How does a protein hold on to a surface crowded with carboxylates? The site considered here, on immunity protein 22 of a Burkholderia polymorphic toxin system, mixes many aspartates and glutamates with a few aromatic side chains. Polar groups that give up water on binding need new partners, and nonpolar groups need a shape that fits.

The target sequence: MEKANKVSVWVGKFTDDDDLTDYIENAYDENGDSFNQFRDDTGIDWFDDGFREADMLQPDLSLRENLVGFSWIDSFADVLILQLEAMRSADDNGLILLYNFQYENAESVRPASRVRFVGTFDFQT

The starting binder, a nanobody: DVQLVESGGGLVQPGGSLRLSCAASESIFRFFAMAWYRQGPGEQRELVAVITAFGITTYADSVKGRFTISRDNAKNMVYLLMSNLRPEDTAVYYCNRKSRGPWGQGTQVTVSS

Residues are numbered sequentially along each chain, with no antibody scheme. All structures and changes in binding are computed, and none has been confirmed by measurement. Every edit is to the binder, and each step is made on the running best, initially the starting design.

Step 1 is p.Ile28Ser+p.Thr52Ile+p.Arg100Lys. In CDR1, Ile28 rests on target Thr21. In CDR2, Thr52 lies against target Gly69, Phe70 and Ser71, hydrogen-bonding to the serine. In CDR3, Arg100 pairs with target Asp17 and Asp55 and touches Met56 and Gln58. Predicted binding is severely impaired, and the edits are dropped. No reliable bound arrangement emerges. Losing the Thr52 hydroxyl may matter, but the three effects cannot be separated.

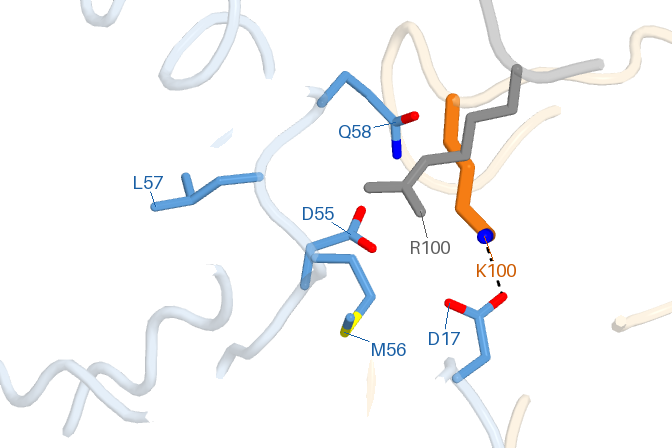
The p.Arg100Lys edit near target Asp17, Asp55, Met56 and Gln58, with the old side chain gray, the new one orange and target residues blue. Each close-up shows one of several predicted models, with close polar atoms joined by dashes; the discussion ignores those that don't recur across predictions.

Step 2 is p.Phe32Tyr+p.Val50Ile+p.Phe54Glu. Phe32, in CDR1, contacts target Ala54 and Asp55. In CDR2, Val50 grazes target Val68 and Gly69, while Phe54 sits among target Phe51, Arg52, Glu53, Ser71, Trp72 and Tyr99, its backbone hydrogen-bonded to Glu53. The combination weakens modelled binding and is not kept. Tyr32 gains hydrogen bonds to target Thr21 and the Asp17 backbone, and Ile50 meets target Gly69. Glu54, however, loses target Trp72 and Tyr99 and brings negative charge near Glu53, a plausible cost.

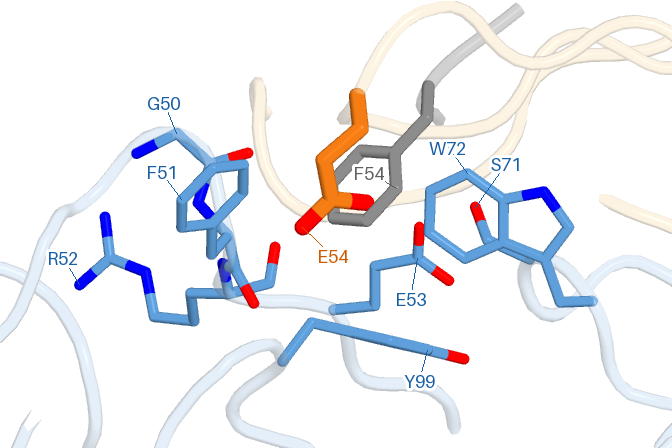
The p.Phe54Glu edit with target Phe51, Glu53, Trp72 and Tyr99.

Step 3, p.Phe54Gly, removes the ring that contacts that aromatic pocket. Compared with the running best, it is predicted to reduce affinity, so Phe54 stays. Glycine only brushes target Glu53, and binder Lys98 in CDR3 loses its salt bridge to target Asp55. The pocket probably needs a side chain to fill it.

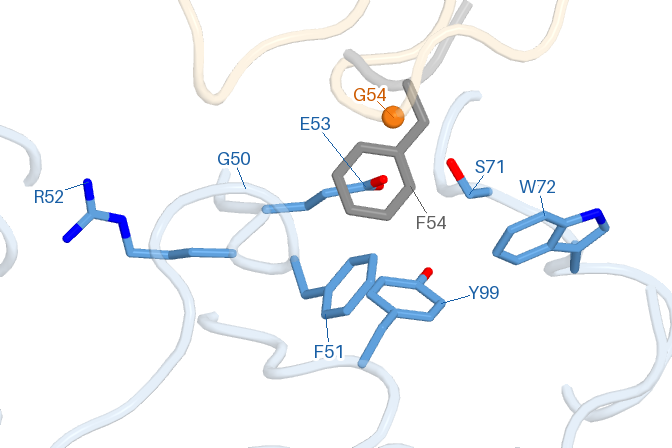
The p.Phe54Gly edit with target Phe51, Glu53, Trp72 and Tyr99.

Step 4 is p.Ile28Met+p.Ala33Val+p.Phe54Leu. Ile28 touches target Thr21, Ala33 in CDR1 touches target Gly69, and Phe54 occupies the pocket. Against the running best, the trio likely loses on binding and is set aside. Met28 adds target Asp17, Val33 adds target Phe70, and Leu54 still reaches the pocket's aromatics. But the backbone hydrogen bond at binder position 54 goes, as does the bridge from Lys98 to target Asp55, so the loops may seat less well.

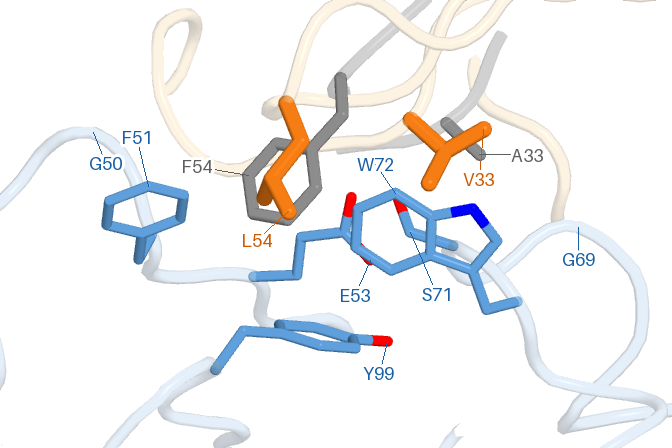
The p.Phe54Leu and p.Ala33Val edits with target Phe51, Glu53, Gly69, Trp72 and Tyr99.

Step 5, p.Phe54Met, replaces the ring in the pocket with an unbranched thioether chain. This variant ranks higher for predicted binding and becomes the running best. Met54 keeps target Phe51, Glu53, Trp72 and Tyr99, along with the backbone hydrogen bond, while giving up Arg52 and Ser71. Methionine is flexible, and its polarizable sulfur suits aromatic neighbours, so it may fit more comfortably than a rigid ring.

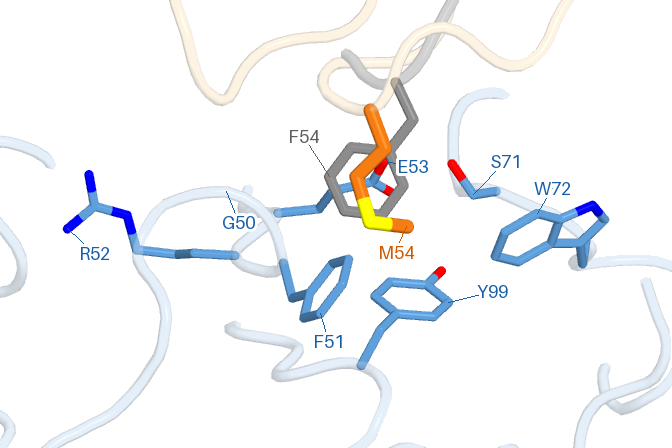
The p.Phe54Met edit with target Phe51, Glu53, Trp72 and Tyr99.

Step 6 is p.Arg100Ser. In the current model, Arg100 no longer pairs with the aspartates and merely skims target Gln58. Predicted binding is essentially preserved, and the running best stands. Serine makes the same faint contact, suggesting that the arginine's salt bridges in the starting model were not a firm anchor.

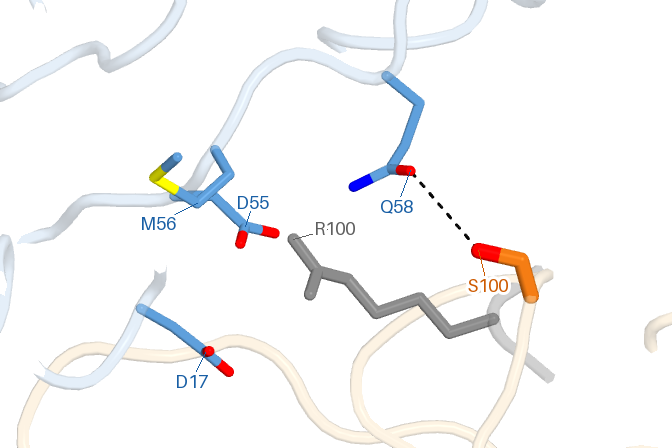
The p.Arg100Ser edit with target Asp17, Asp55, Met56 and Gln58.

Step 7 is p.Phe31Glu, in CDR1. Phe31 lies across target Thr21, Ile24, Glu25 and Arg52 and shares a backbone hydrogen bond with target Ala54. The edit improves computed binding and is carried forward. Glu31 forms a salt bridge with target Arg52, which apparently outweighs both the lost packing and the nearness of target Glu25. Even on an acidic protein, the local charge can invite a carboxylate.

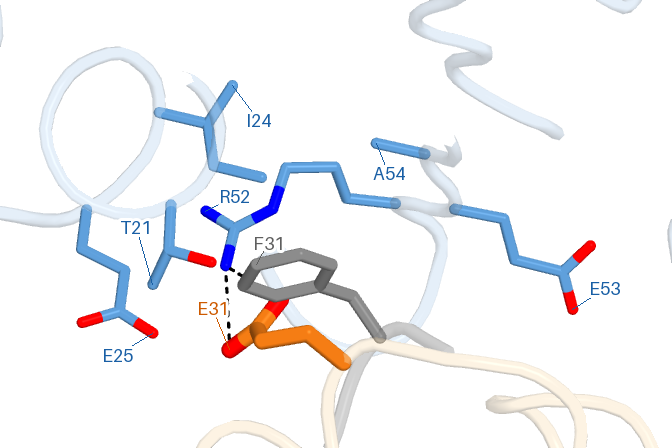
The p.Phe31Glu edit with target Thr21, Ile24, Glu25 and Arg52.

Step 8 is p.Ile56Lys, at a CDR2 residue resting on target Ser71 and Trp72. It is expected to reduce affinity relative to the running best and is dropped. Lysine touches the same residues but finds no salt bridge. It probably pays for shedding water while covering the tryptophan less well than isoleucine.

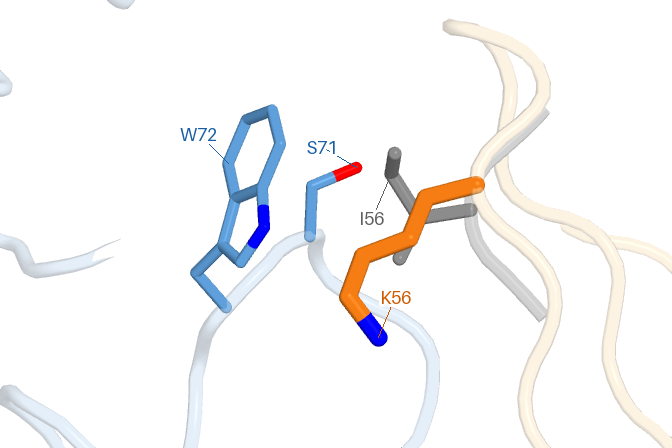
The p.Ile56Lys edit with target Ser71 and Trp72.

Step 9, p.Met54Leu, alters only the residue held among target Phe51, Glu53, Trp72 and Tyr99. Against the running best, it likely loses on binding, and methionine remains. Leucine retains these neighbours and the backbone hydrogen bond, and adds target Ser71, so the contacts do not explain the loss. Its branched shape may fit less well.

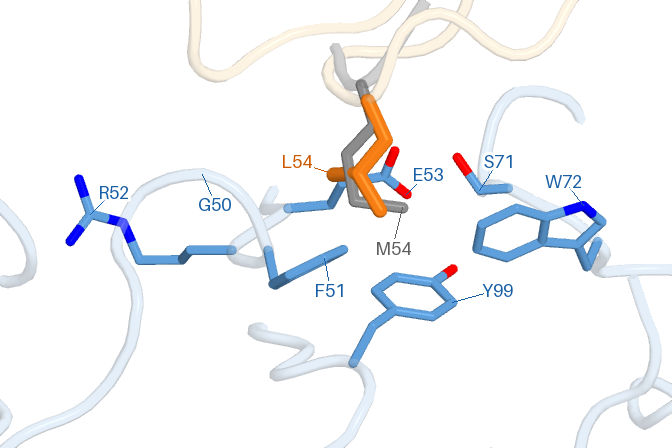
The p.Met54Leu edit with target Phe51, Glu53, Ser71, Trp72 and Tyr99.

Step 10, p.Met54His, swaps the methionine in that same pocket for a polar ring. The variant ranks far lower for predicted binding and is discarded. His54 hydrogen-bonds to target Glu53 and the Gly50 backbone but leaves Trp72 and Tyr99. Binder Thr52 also loses a hydrogen bond it had acquired to target Glu53. The new polar contacts seem a poor exchange for nonpolar burial.

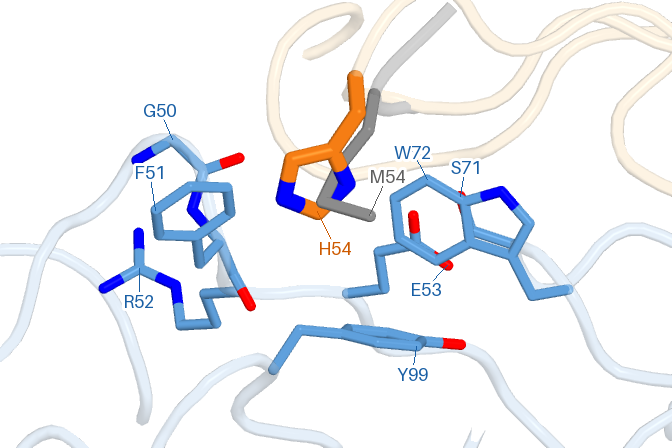
The p.Met54His edit with target Gly50, Phe51, Glu53, Trp72 and Tyr99.

Step 11 is p.Ala53Phe, at a CDR2 alanine that sits against target Glu53. Modelled binding is greatly impaired, so alanine stays. The ring barely reaches target Arg52 and Glu53, while binder Arg30 gains salt bridges to target Asp22 and Glu25. Perhaps the bulk finds no room and shifts the loops, at a cost those bridges cannot repay.

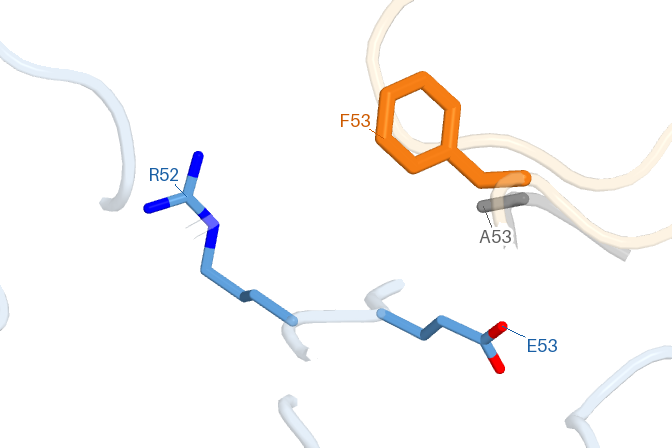
The p.Ala53Phe edit with target Arg52 and Glu53.

Step 12, p.Ile28Val, shortens a side chain that now touches target Asp17. It has no appreciable effect on predicted binding and is not adopted. Valine makes no lasting contact with the target, which suggests that the isoleucine's packing is worth little.

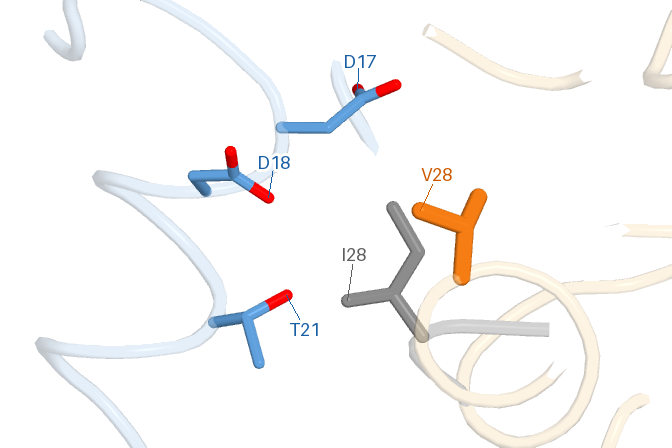
The p.Ile28Val edit with target Asp17, Asp18 and Thr21.

Step 13, p.Met54Phe, puts the original residue back among target Phe51, Glu53, Trp72 and Tyr99, now with binder Glu31 present. It is predicted to reduce affinity sharply, and the running best is unchanged. The ring adds target Gly50 and Ser71, but the hydrogen bonds to target Glu53 from its own backbone and from binder Thr52 both disappear. As step 5 suggests, fit seems to count for more than the number of neighbours.

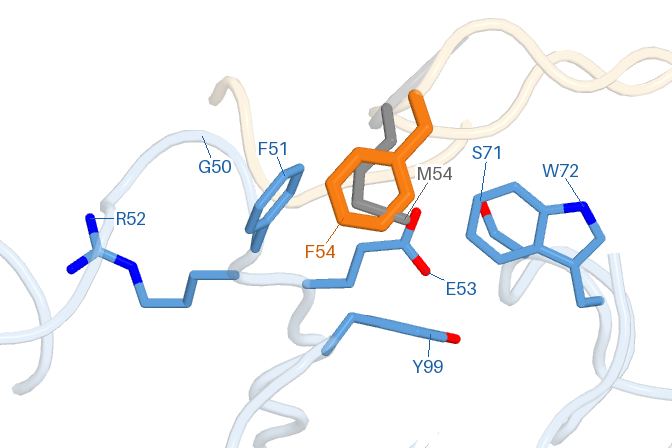
The p.Met54Phe edit with target Gly50, Phe51, Glu53, Ser71, Trp72 and Tyr99.

Step 14 is p.Ile28Thr+p.Phe32Tyr+p.Val50Pro. Ile28 touches target Asp17, Phe32 covers target Asp17 and Asp55, and Val50 lightly meets target Val68 and Gly69. This set likely loses heavily on binding and is dropped. Thr28 has no stable partner, Tyr32 trades target Asp17 for a hydrogen bond to Thr21, and Pro50 hardly reaches the target. Proline may distort the strand leading into CDR2, though its effect is not isolated.

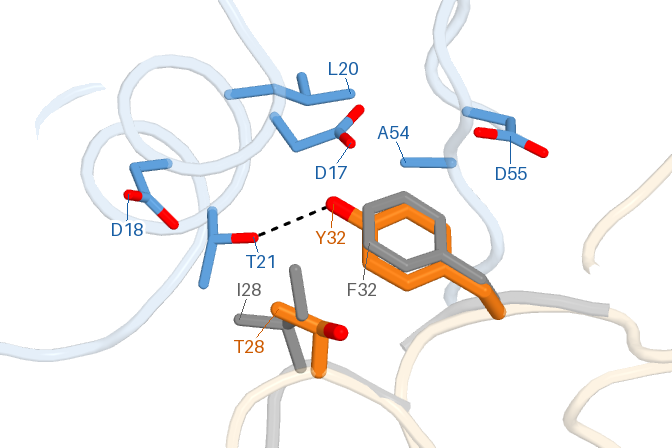
The p.Phe32Tyr and p.Ile28Thr edits with target Asp17, Thr21, Ala54 and Asp55.

Step 15 is p.Lys98Phe. Lys98 forms a salt bridge with target Asp55, hydrogen-bonds to the target Asn66 backbone and leans on Asn66 and Val68. The variant ranks about level with the running best for predicted binding, and lysine is retained. Phenylalanine lies against target Asn66, Val68 and Gly69, so nonpolar contact may make up for the lost polar bonds.

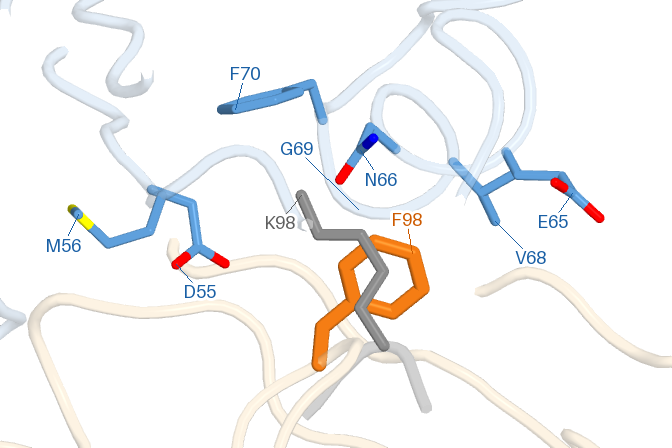
The p.Lys98Phe edit with target Asp55, Asn66, Val68 and Gly69.

Step 16 is p.Ile28Val+p.Phe32Arg+p.Val50Ala. Ile28 and Phe32 both contact target Asp17, Phe32 also meets target Asp55, and Val50 grazes target Val68 and Gly69. Predicted binding is impaired, and none of the edits is kept. Val28 touches target Thr21, and Ala50 falls out of contact. Arg32 bridges to both aspartates, but binder Arg97 in CDR3 loses its bridge to target Asp55, and binder Thr52 loses target Glu53 and Phe70. The arginines may compete, though the alanine could also contribute. Valine at 28 was neutral alone.

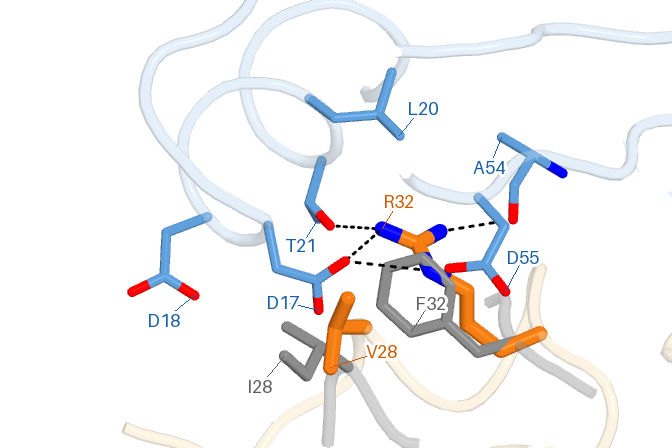
The p.Phe32Arg and p.Ile28Val edits with target Asp17, Thr21, Ala54 and Asp55.

Step 17, p.Ile28Lys, places a positive charge where isoleucine touches target Asp17. It improves modelled binding and joins the running best. Lys28 shows no persistent contact in this model, so direct contacts do not account for the gain. Longer-range attraction to the helix bearing target Asp17, Asp18 and Asp22 is a reasonable guess.

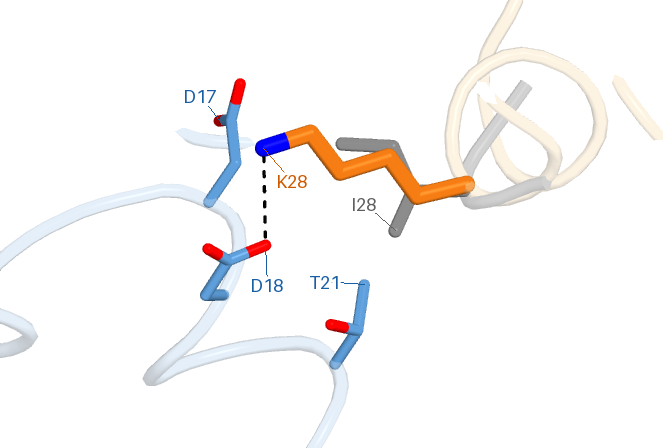
The p.Ile28Lys edit with target Asp17, Asp18 and Thr21.

Step 18 is p.Arg30Lys+p.Glu31Tyr+p.Arg100Ser. Arg30, in CDR1, has no regular partner. Glu31 touches target Thr21 and pairs with Arg52, close to Glu25. Arg100 here pairs with target Asp17 and touches Gln58. The combination is predicted to enhance affinity and becomes the running best. Lys30 stays free, Tyr31 keeps target Thr21 and hydrogen-bonds to Glu25, and Ser100 meets target Leu61. Binder Lys98 gains target Gln58 and Leu61. Turning repulsion from Glu25 into a hydrogen bond may help, and the phenylalanine originally at 31 lacked the hydroxyl to do so. Still, the credit belongs to the edits jointly.

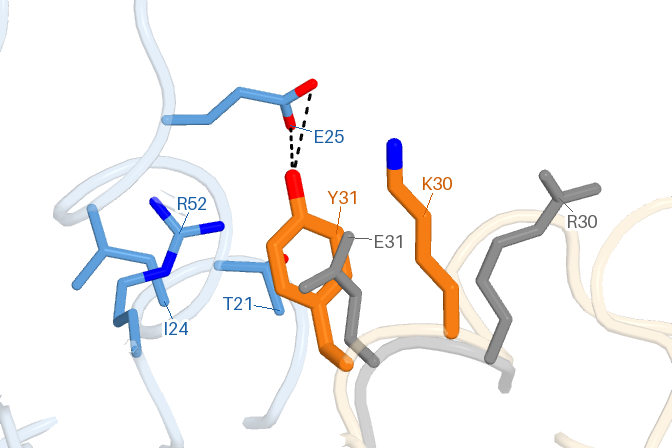
The p.Glu31Tyr and p.Arg30Lys edits with target Thr21, Ile24, Glu25 and Arg52.

Step 19 is p.Tyr31Trp+p.Phe32Met+p.Ala33Tyr. Tyr31 engages target Thr21 and Glu25, Phe32 spans target Asp17, Thr21 and Asp55, and Ala33 touches target Gly69. Against the running best, the trio likely loses on binding by a wide margin and is dropped. Trp31 lies on target Glu25 and Arg52 without the hydrogen bond, Met32 keeps only target Asp17, and Tyr33 gains no new partner. Binder Lys28 loses a recently formed hydrogen bond to target Thr21. Together the edits probably loosen CDR1 from the helix.

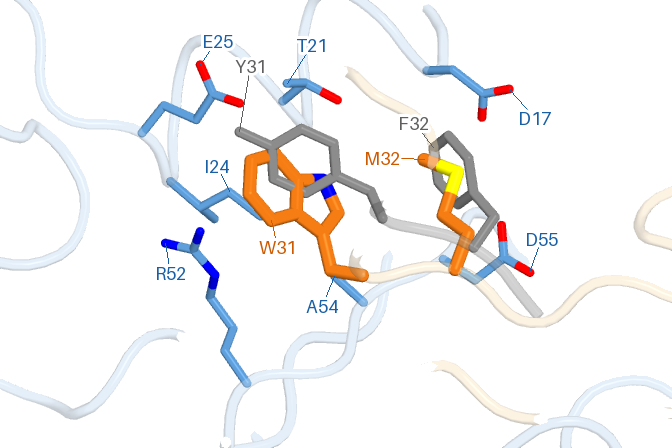
The p.Tyr31Trp and p.Phe32Met edits with target Asp17, Thr21, Glu25, Arg52 and Asp55.

The best design overall is that of step 18: DVQLVESGGGLVQPGGSLRLSCAASESKFKYFAMAWYRQGPGEQRELVAVITAMGITTYADSVKGRFTISRDNAKNMVYLLMSNLRPEDTAVYYCNRKSSGPWGQGTQVTVSS

It carries p.Ile28Lys+p.Arg30Lys+p.Phe31Tyr+p.Phe54Met+p.Arg100Ser and is predicted to bind far better than the start. In its confidently modelled interface, Lys28 now forms a salt bridge with target Asp22.

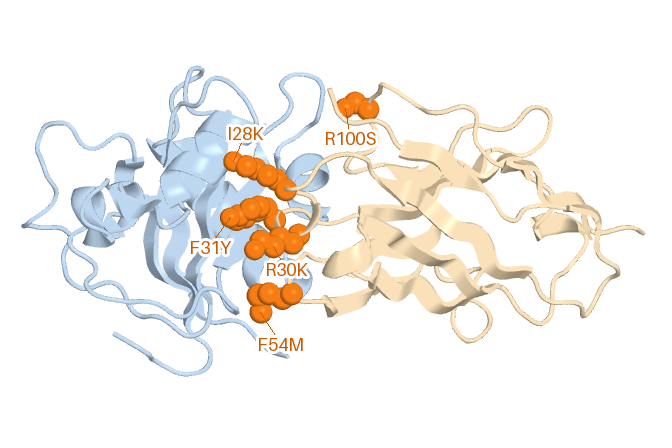
The final complex, with the target pale blue, the binder pale orange and side chains that differ from the start as orange spheres.

The predictions favor a flexible, nonpolar side chain at binder position 54, with methionine the best of those tried among target Phe51, Trp72 and Tyr99. Around it they favor a small residue at 53, isoleucine at 56 against target Trp72, and Thr52 hydrogen-bonding to target Glu53 and Ser71, although Thr52 is never edited alone.

Along the acidic helix, they favor lysine at binder position 28 and a polar group at 31 that can engage target Glu25 or Arg52. Phe32 and Ala33 persist, but their alternatives appear only in combinations. In CDR3, the unedited Arg97 pairs with target Asp17 and Asp55, while position 98 accepts lysine or phenylalanine and position 100 needs no charge.

What the predictions disfavor is an empty, polar, branched or ring-filled pocket at binder position 54, bulk at 53, lysine at 56, and possibly a further arginine competing for the aspartates that Arg97 already holds.